Target, the thiosulfate oxidation carrier complex protein SoxZ from a Rhodospirillales bacterium: MKPETPRIDMPRTAQAGEIIRILTKIRHPMETGWRRGGDGKKVPRNRINKFVCDFNGKEVFSADFHSGVSADPYLVFHAKVSGTGTYNFKWEADDGKVFTASAPITTVGV

Starting binder, a 125-residue nanobody (VHH): QVQLVESGGGVVQPGRSLRLSCAASGSISRIQLMGWYRQAPGKQRELVASIRVFVGSTNYADSVKGRFTISRDNSKNTMYLQMNSLKPEDTAVYYCYAERGIFIPDPDPDEYNYWGQGTQVTVSS

Co-folded model of the target and the binder:
Amino acid sequence: MKPETPRIDMPRTAQAGEIIRILTKIRHPMETGWRRGGDGKKVPRNRINKFVCDFNGKEVFSADFHSGVSADPYLVFHAKVSGTGTYNFKWEADDGKVFTASAPITTVGV
Amino acid sequence: QVQLVESGGGVVQPGRSLRLSCAASGSISRIQLMGWYRQAPGKQRELVASIRVFVGSTNYADSVKGRFTISRDNSKNTMYLQMNSLKPEDTAVYYCYAERGIFIPDPDPDEYNYWGQGTQVTVSS
């Protein structure tokens, strides 16, 4: 698995109005700016600083990552499922890179 | 791979109770939903009850509300269906069901649903 690969774990189906748990993780070194590389020089600070989740383009959750978050940060949150659609996930890093993932969910009846 | 093993079925008189069990094993950490379906002769398989593993919320078919209770023992990875006030129309094969979530990356994209072998419940005088 490549570095900076998002990981998502969430229900595949839900009832409309159901609250689900979404688990997210991204492989990322979260460089503090204090580590020295093999050449003896400091590795520049580079951290994931923001996470956003939307459902069909409408934001449902966001978080800012503070400097104390360790490598391979993970975040668990709850969302109320409004219907069938797609959750989109975005991580932003200090170096301007953006990492994304998407996962569908289908509403079902009893 | 997830294996589901049901137990507790049998023949009972109307108005009596049975408790079904479903033990889950294998790659169970990814299971998001567990439940019970039933299929009576000549009918389609129908949802009886379900429970969301992490949130704990439950859902019931209208025909069993107030009579059946689904629960789960996280320490034993076992789901239960308490069936009270049984009626002849509850006669069916009862199947344990589990559904894993969406995982990205997905190591096994073709396998989302898991079924037990079924256990017979017969309610007759």

The site centers on target residues P6 to Q15, a strand running into a loop, along with the nearby strand segments E18 to R21 and A101 to P104 and the C-terminal V110. Numbering is sequential along each chain and follows no antibody scheme. All structures here are computed, and every effect on binding is a judgment drawn from a model's rating of the interface, with nothing measured. Mutations are always in the binder, and each mutant is compared with the incumbent, the best design so far.

## Mutant 1: R52Y+F103P

Q: In CDR2, R52 lies against target P11, hydrogen bonds to the T13 backbone and forms a salt bridge with E18. In CDR3, F103 rests on target D9. What does R52Y+F103P do?

A: Predicted affinity falls, and the starting design stays. The model cannot place the mutant reliably. Tyrosine gives up the salt bridge and proline restricts the CDR3 backbone, so either could be responsible.

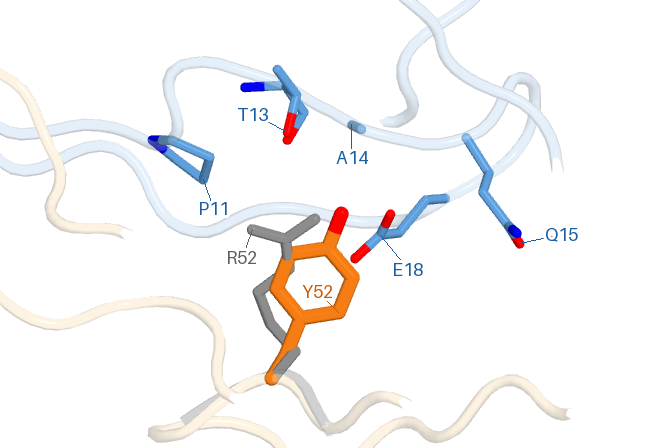
R52Y laid onto the earlier pose near target P11, T13 and E18, with the old side chain gray, the new one orange and target residues blue. The close-ups each come from a single predicted structure, whose polar contacts are dashed; some don't hold up in repeat predictions, and the text doesn't count them.

## Mutant 2: N59F

Q: N59 in CDR2 hydrogen bonds to target Q15 and touches V110. How does N59F compare?

A: It ranks about level and is not adopted. Phenylalanine cannot make the hydrogen bond and only grazes target Q15, which suggests that the asparagine's contacts contribute little.

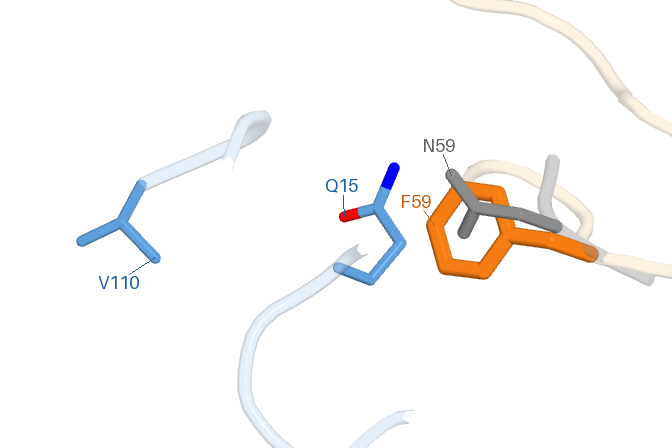
N59F with target Q15 and V110.

## Mutant 3: G101I

Q: G101 in CDR3 has only faint contact with target M10, P11 and R12. What happens with G101I?

A: The mutant ranks lower and is dropped. Its binding geometry is uncertain. A branched side chain may crowd the target strand, or the loop may need a backbone shape that glycine adopts more easily.

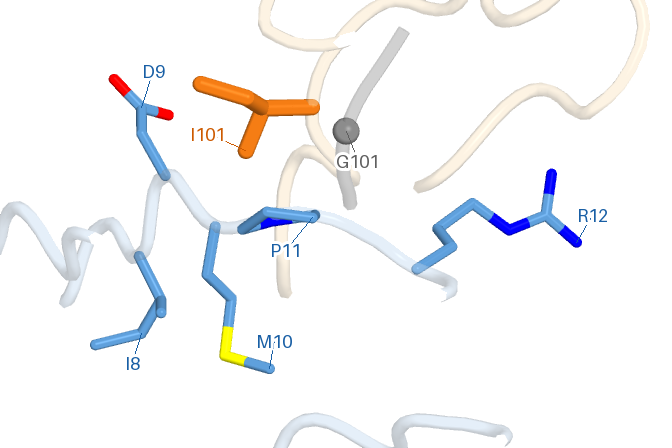
G101I beside target I8 through R12.

## Mutant 4: V55R+E99H

Q: V55 in CDR2 brushes target I19, R21 and H78, while E99 in CDR3 lies against target T13 and hydrogen bonds to it. How does V55R+E99H fare?

A: Predicted affinity drops, so the incumbent stands. No dependable complex emerges. Arginine would bring positive charge near target R21, and histidine may fail to reproduce the glutamate's hydrogen bond, but this pair cannot separate the two effects.

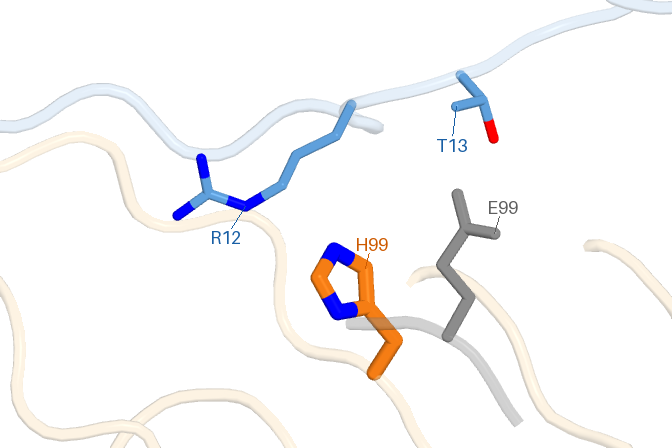
E99H with target R12 and T13.

## Mutant 5: R52Q+I102W

Q: R52 contacts target P11, T13 and E18. I102 in CDR3 pairs backbone to backbone with target M10 and leans on R12 and P104. What comes of R52Q+I102W?

A: Predicted affinity rises, and this becomes the incumbent. Q52 keeps the contacts with target P11 and the T13 backbone, and trades the E18 salt bridge for a hydrogen bond. W102 keeps the backbone pairing, spreads onto target M10 and A103, and hydrogen bonds to the P104 backbone.

Elsewhere, binder L33 reaches target T13 and binder S57 hydrogen bonds to target E18, while binder F103 leaves target D9. A closer fit across the loops may explain the gain, though neither mutation can be credited alone.

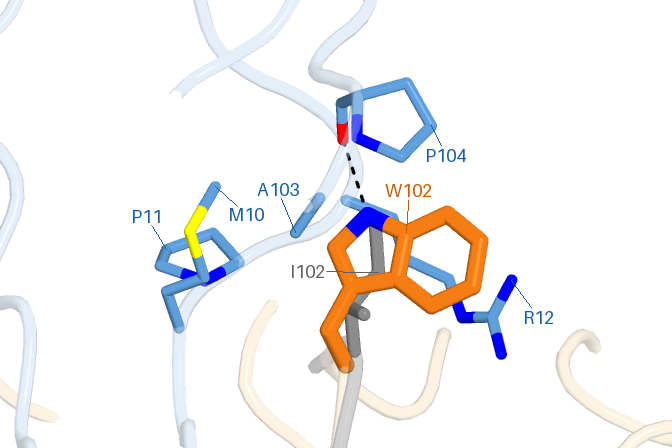
I102W among target M10, P11, R12, A103 and P104.

## Mutant 6: G101Y

Q: G101, next to the new tryptophan, still just skims target M10 to R12. What is the effect of G101Y?

A: The mutant ranks far lower and is discarded. The model finds no trustworthy placement for it. As with isoleucine, added bulk or lost backbone freedom may disturb the neighboring pairing between binder W102 and target M10.

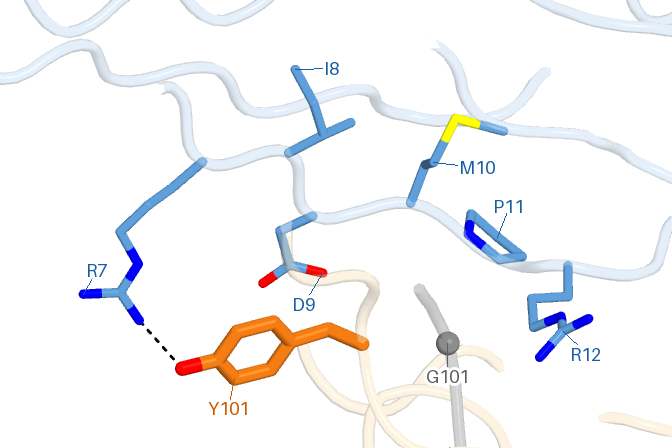
G101Y beside target R7 through R12.

## Mutant 7: L33F+E99Y

Q: L33 in CDR1 sits against target T13. E99 now touches target R12 and hydrogen bonds to both the side chain and backbone of T13. Where does L33F+E99Y rank?

A: Far below the incumbent, which remains. The modelled complex is too uncertain to read. Two rings may overcrowd target T13, and tyrosine removes the carboxylate that bonded to it, but their shares of the loss are unknown.

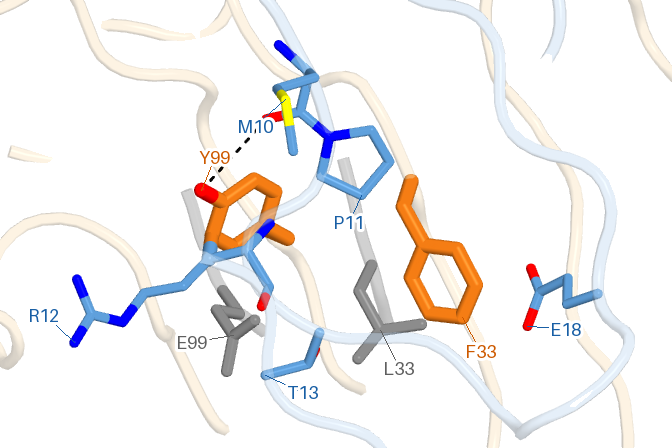
L33F+E99Y near target M10 through T13 and E18.

## Mutant 8: G101D+Y112T

Q: G101 lies lightly along target M10 to R12, and Y112 in CDR3 rests against target R12. What does G101D+Y112T bring?

A: Predicted affinity falls sharply, and neither mutation is kept. The binder has no reliable docked position. Aspartate might attract target R12, but it also sits near target D9 and adds a side chain where two others have fared poorly. Threonine's smaller contact surface could contribute too.

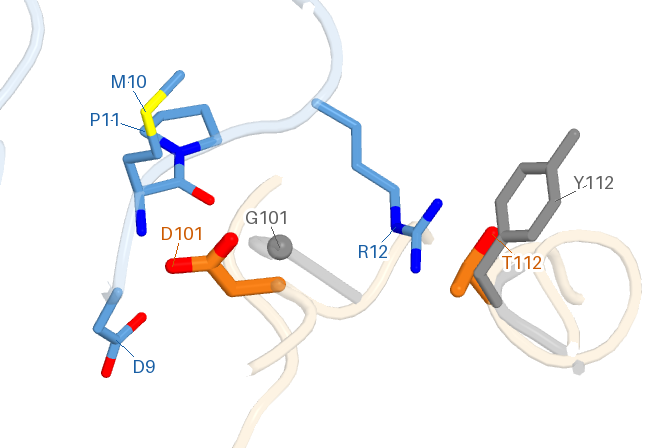
G101D+Y112T laid onto the earlier pose, with target D9 through R12.

## Mutant 9: G101S+Y112L

Q: The same two binder residues, G101 beside target M10 to R12 and Y112 against R12, now take a small polar and an aliphatic side chain. How does G101S+Y112L perform?

A: It ranks lower, leaving the incumbent in place. Again the placement is unresolved. Even serine may be too much at 101, which would fit a need for glycine, although Y112L clouds that inference.

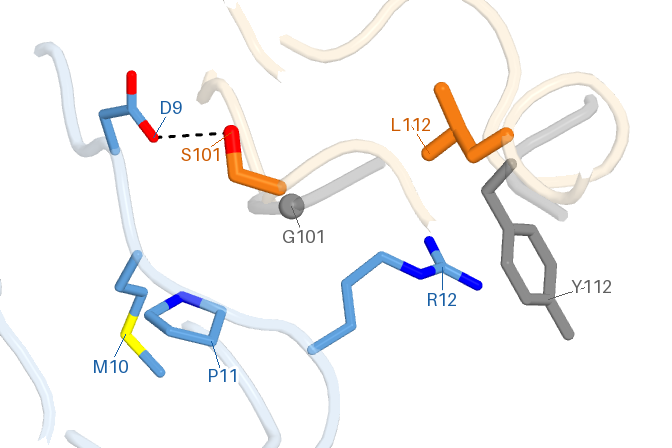
G101S+Y112L with target D9 through R12.

## Mutant 10: Q52L+Y112D

Q: Q52 touches target P11 and E18 and hydrogen bonds to E18 and the T13 backbone. Y112 lies on target R12. What follows from Q52L+Y112D?

A: Predicted affinity holds about steady, and the pair is not carried forward. L52 still fits against target P11 and E18 without the hydrogen bonds, while D112 forms a salt bridge with target R12. Binder V55 gains contact with target I20, and binder L33 loses target T13. The gains and losses may cancel, or both positions may simply be tolerant.

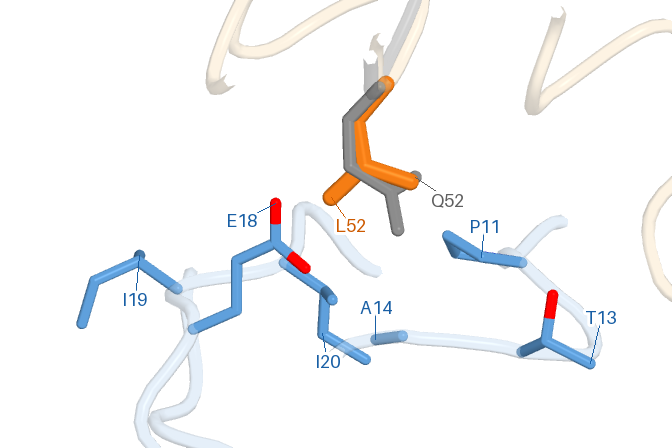
Q52L near target P11, T13, E18 and I20.

## Mutant 11: F54V

Q: F54 in CDR2 lies against target R21. What is the result of F54V?

A: The mutant ranks higher and takes over as incumbent. Valine still touches target R21, so the contacts do not explain the gain. Perhaps a compact side chain lets CDR2 settle more easily against this strand.

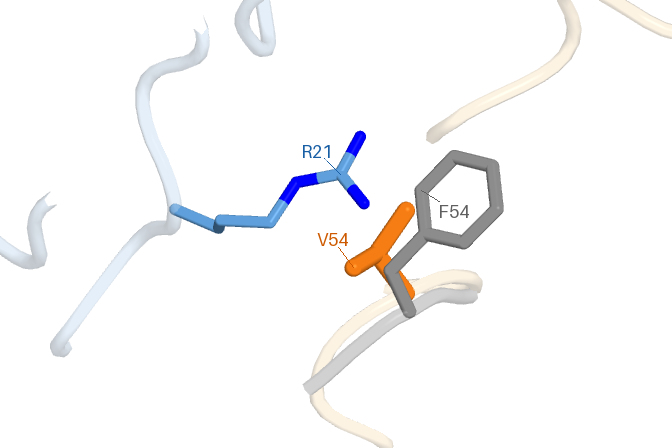
F54V with target R21.

## Mutant 12: E99H

Q: E99 touches target R12 and hydrogen bonds to the side chain and backbone of T13. What does E99H do by itself?

A: Predicted affinity plunges, and glutamate stays. The model cannot settle on a complex. This time the loss belongs to position 99 alone. A flexible carboxylate probably suits the hydrogen bond donors of target T13 and the nearby positive R12 better than a ring does, which also fits mutants 4 and 7.

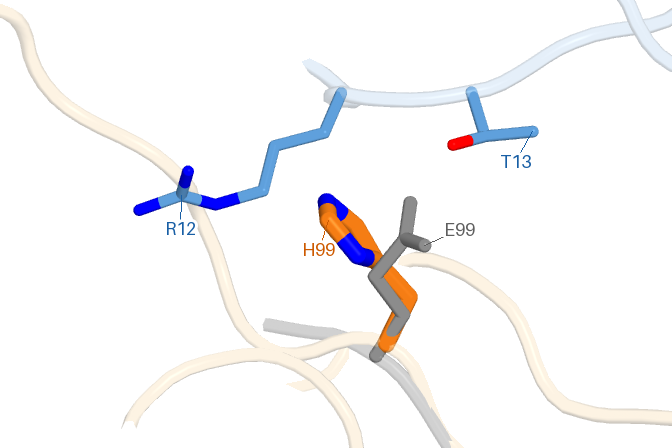
E99H laid onto the earlier pose, with target R12 and T13.

## Mutant 13: W102V

Q: W102 pairs with the target M10 backbone, covers M10, R12, A103 and P104, and hydrogen bonds to the P104 backbone. How does W102V compare?

A: The ranking is essentially unchanged, and tryptophan is retained. Valine keeps the backbone pairing and touches target R12 and A103 but loses P104. The backbone of binder G101 gains a hydrogen bond to target R12, and binder F103 returns to target D9. The pairing, shared by isoleucine, tryptophan and valine, may matter more than side chain size.

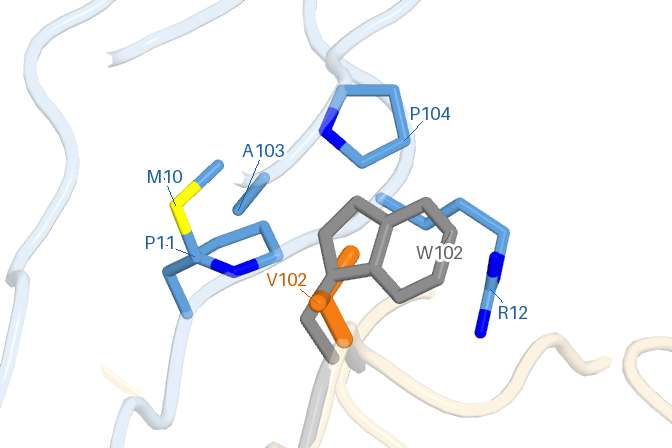
W102V among target M10, P11, R12, A103 and P104.

## Mutant 14: Y112N

Q: Y112 rests its ring on target R12. What changes with Y112N?

A: Predicted affinity stays much the same, so the incumbent holds. Asparagine touches target R12 and hydrogen bonds to it. That arginine loses a salt bridge with binder D106 but also a close approach to the like-charged binder R100, and the G101 and F103 contacts of mutant 13 reappear. Position 112 apparently needs no ring, which points toward position 101 as the likelier problem in mutants 8 and 9.

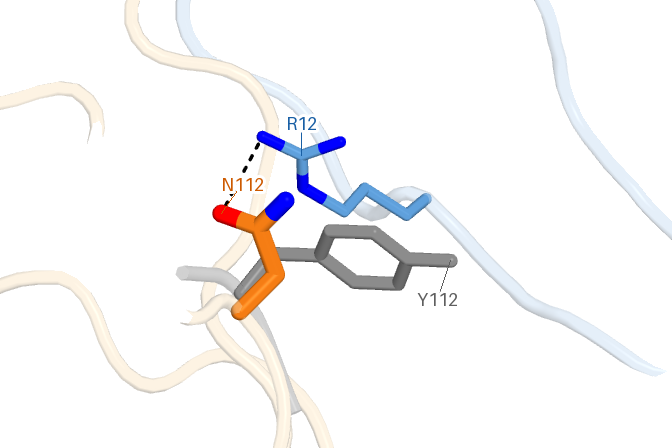
Y112N with target R12.

## Mutant 15: P105G

Q: P105 in CDR3 makes only glancing contact with target P6 and R7. It follows I104, which pairs with the target I8 backbone. How does P105G fare?

A: Predicted affinity climbs steeply, making this the incumbent. Glycine itself only brushes target M1, P6 and R7, but binder D106 switches its salt bridge from target R12 to R7. Removing the proline ring plausibly frees CDR3 to follow the target strand. Binder G101 also bonds to target R12 and binder F103 touches target D9, but both contacts arose in mutants 13 and 14 without a gain.

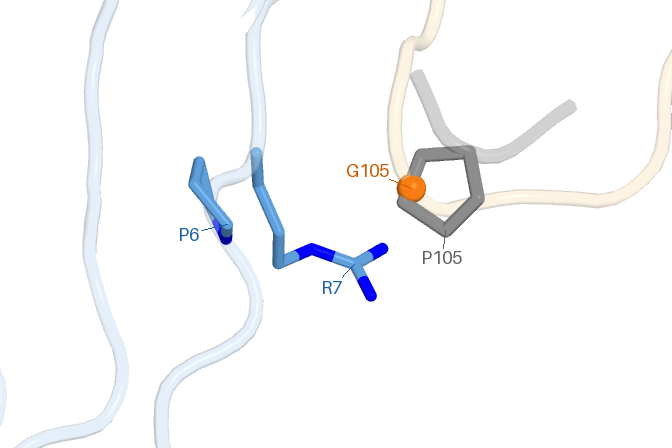
P105G with target P6 and R7.

## Mutant 16: L33R+V55F

Q: L33 sits against target T13, and V55 against target I20. What does L33R+V55F do?

A: It ranks much lower and is set aside. R33 bonds to the target T13 backbone and forms a salt bridge with E18, while F55 lies on target I19, R21 and H78. However, binder Q52 shifts toward target I19 and I20 and loses its T13 bond, and binder S57 loses its bond to target E18. The larger residues seem to displace CDR2 at a cost their new contacts do not repay, though neither is tested alone.

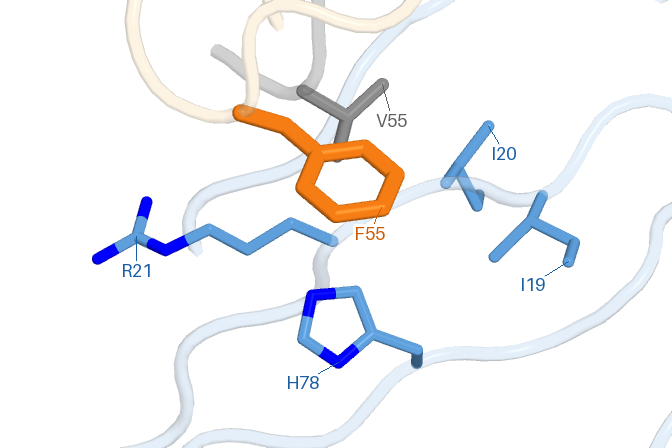
V55F near target I19, I20, R21 and H78.

## The resulting design

The best design overall is mutant 15, carrying R52Q+F54V+I102W+P105G. It ranks far above the start, and its interface is predicted with confidence.

Its sequence: QVQLVESGGGVVQPGRSLRLSCAASGSISRIQLMGWYRQAPGKQRELVASIQVVVGSTNYADSVKGRFTISRDNSKNTMYLQMNSLKPEDTAVYYCYAERGWFIGDPDPDEYNYWGQGTQVTVSS

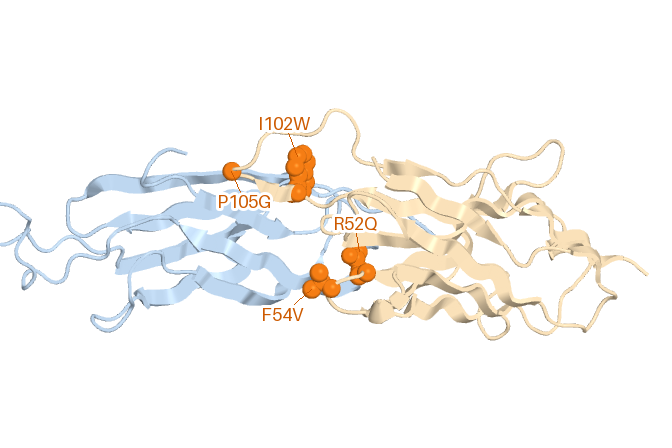
The whole final complex, with the target pale blue, the binder pale orange and the side chains that differ from the start as orange spheres.

## What this target wants

The predictions favor a CDR3 that runs along the target strand, with binder positions 102 and 104 pairing backbone to backbone with target M10 and I8. Hydrophobic side chains occupy both, and valine serves about as well as tryptophan at 102. Glycine is favored at 101 and, over proline, at 105, which leaves binder D106 within reach of target R7. Binder position 99 prefers glutamate, bonded to target T13.

In the other loops, the favored design sets Q32 against target D9 to P11, leucine 33 against target T13, and Q52 and S57 against target E18, although the hydrogen bonds of Q52 may be dispensable. Compact valines at 54 and 55 meet target R21 and I20. Binder positions 59 and 112 appear more forgiving.

The predictions argue against side chains at binder position 101, rings at 99, and enlarging 33 and 55 together. Extra contacts are expected to help only if the existing fit around target I8 to T13 and E18 survives.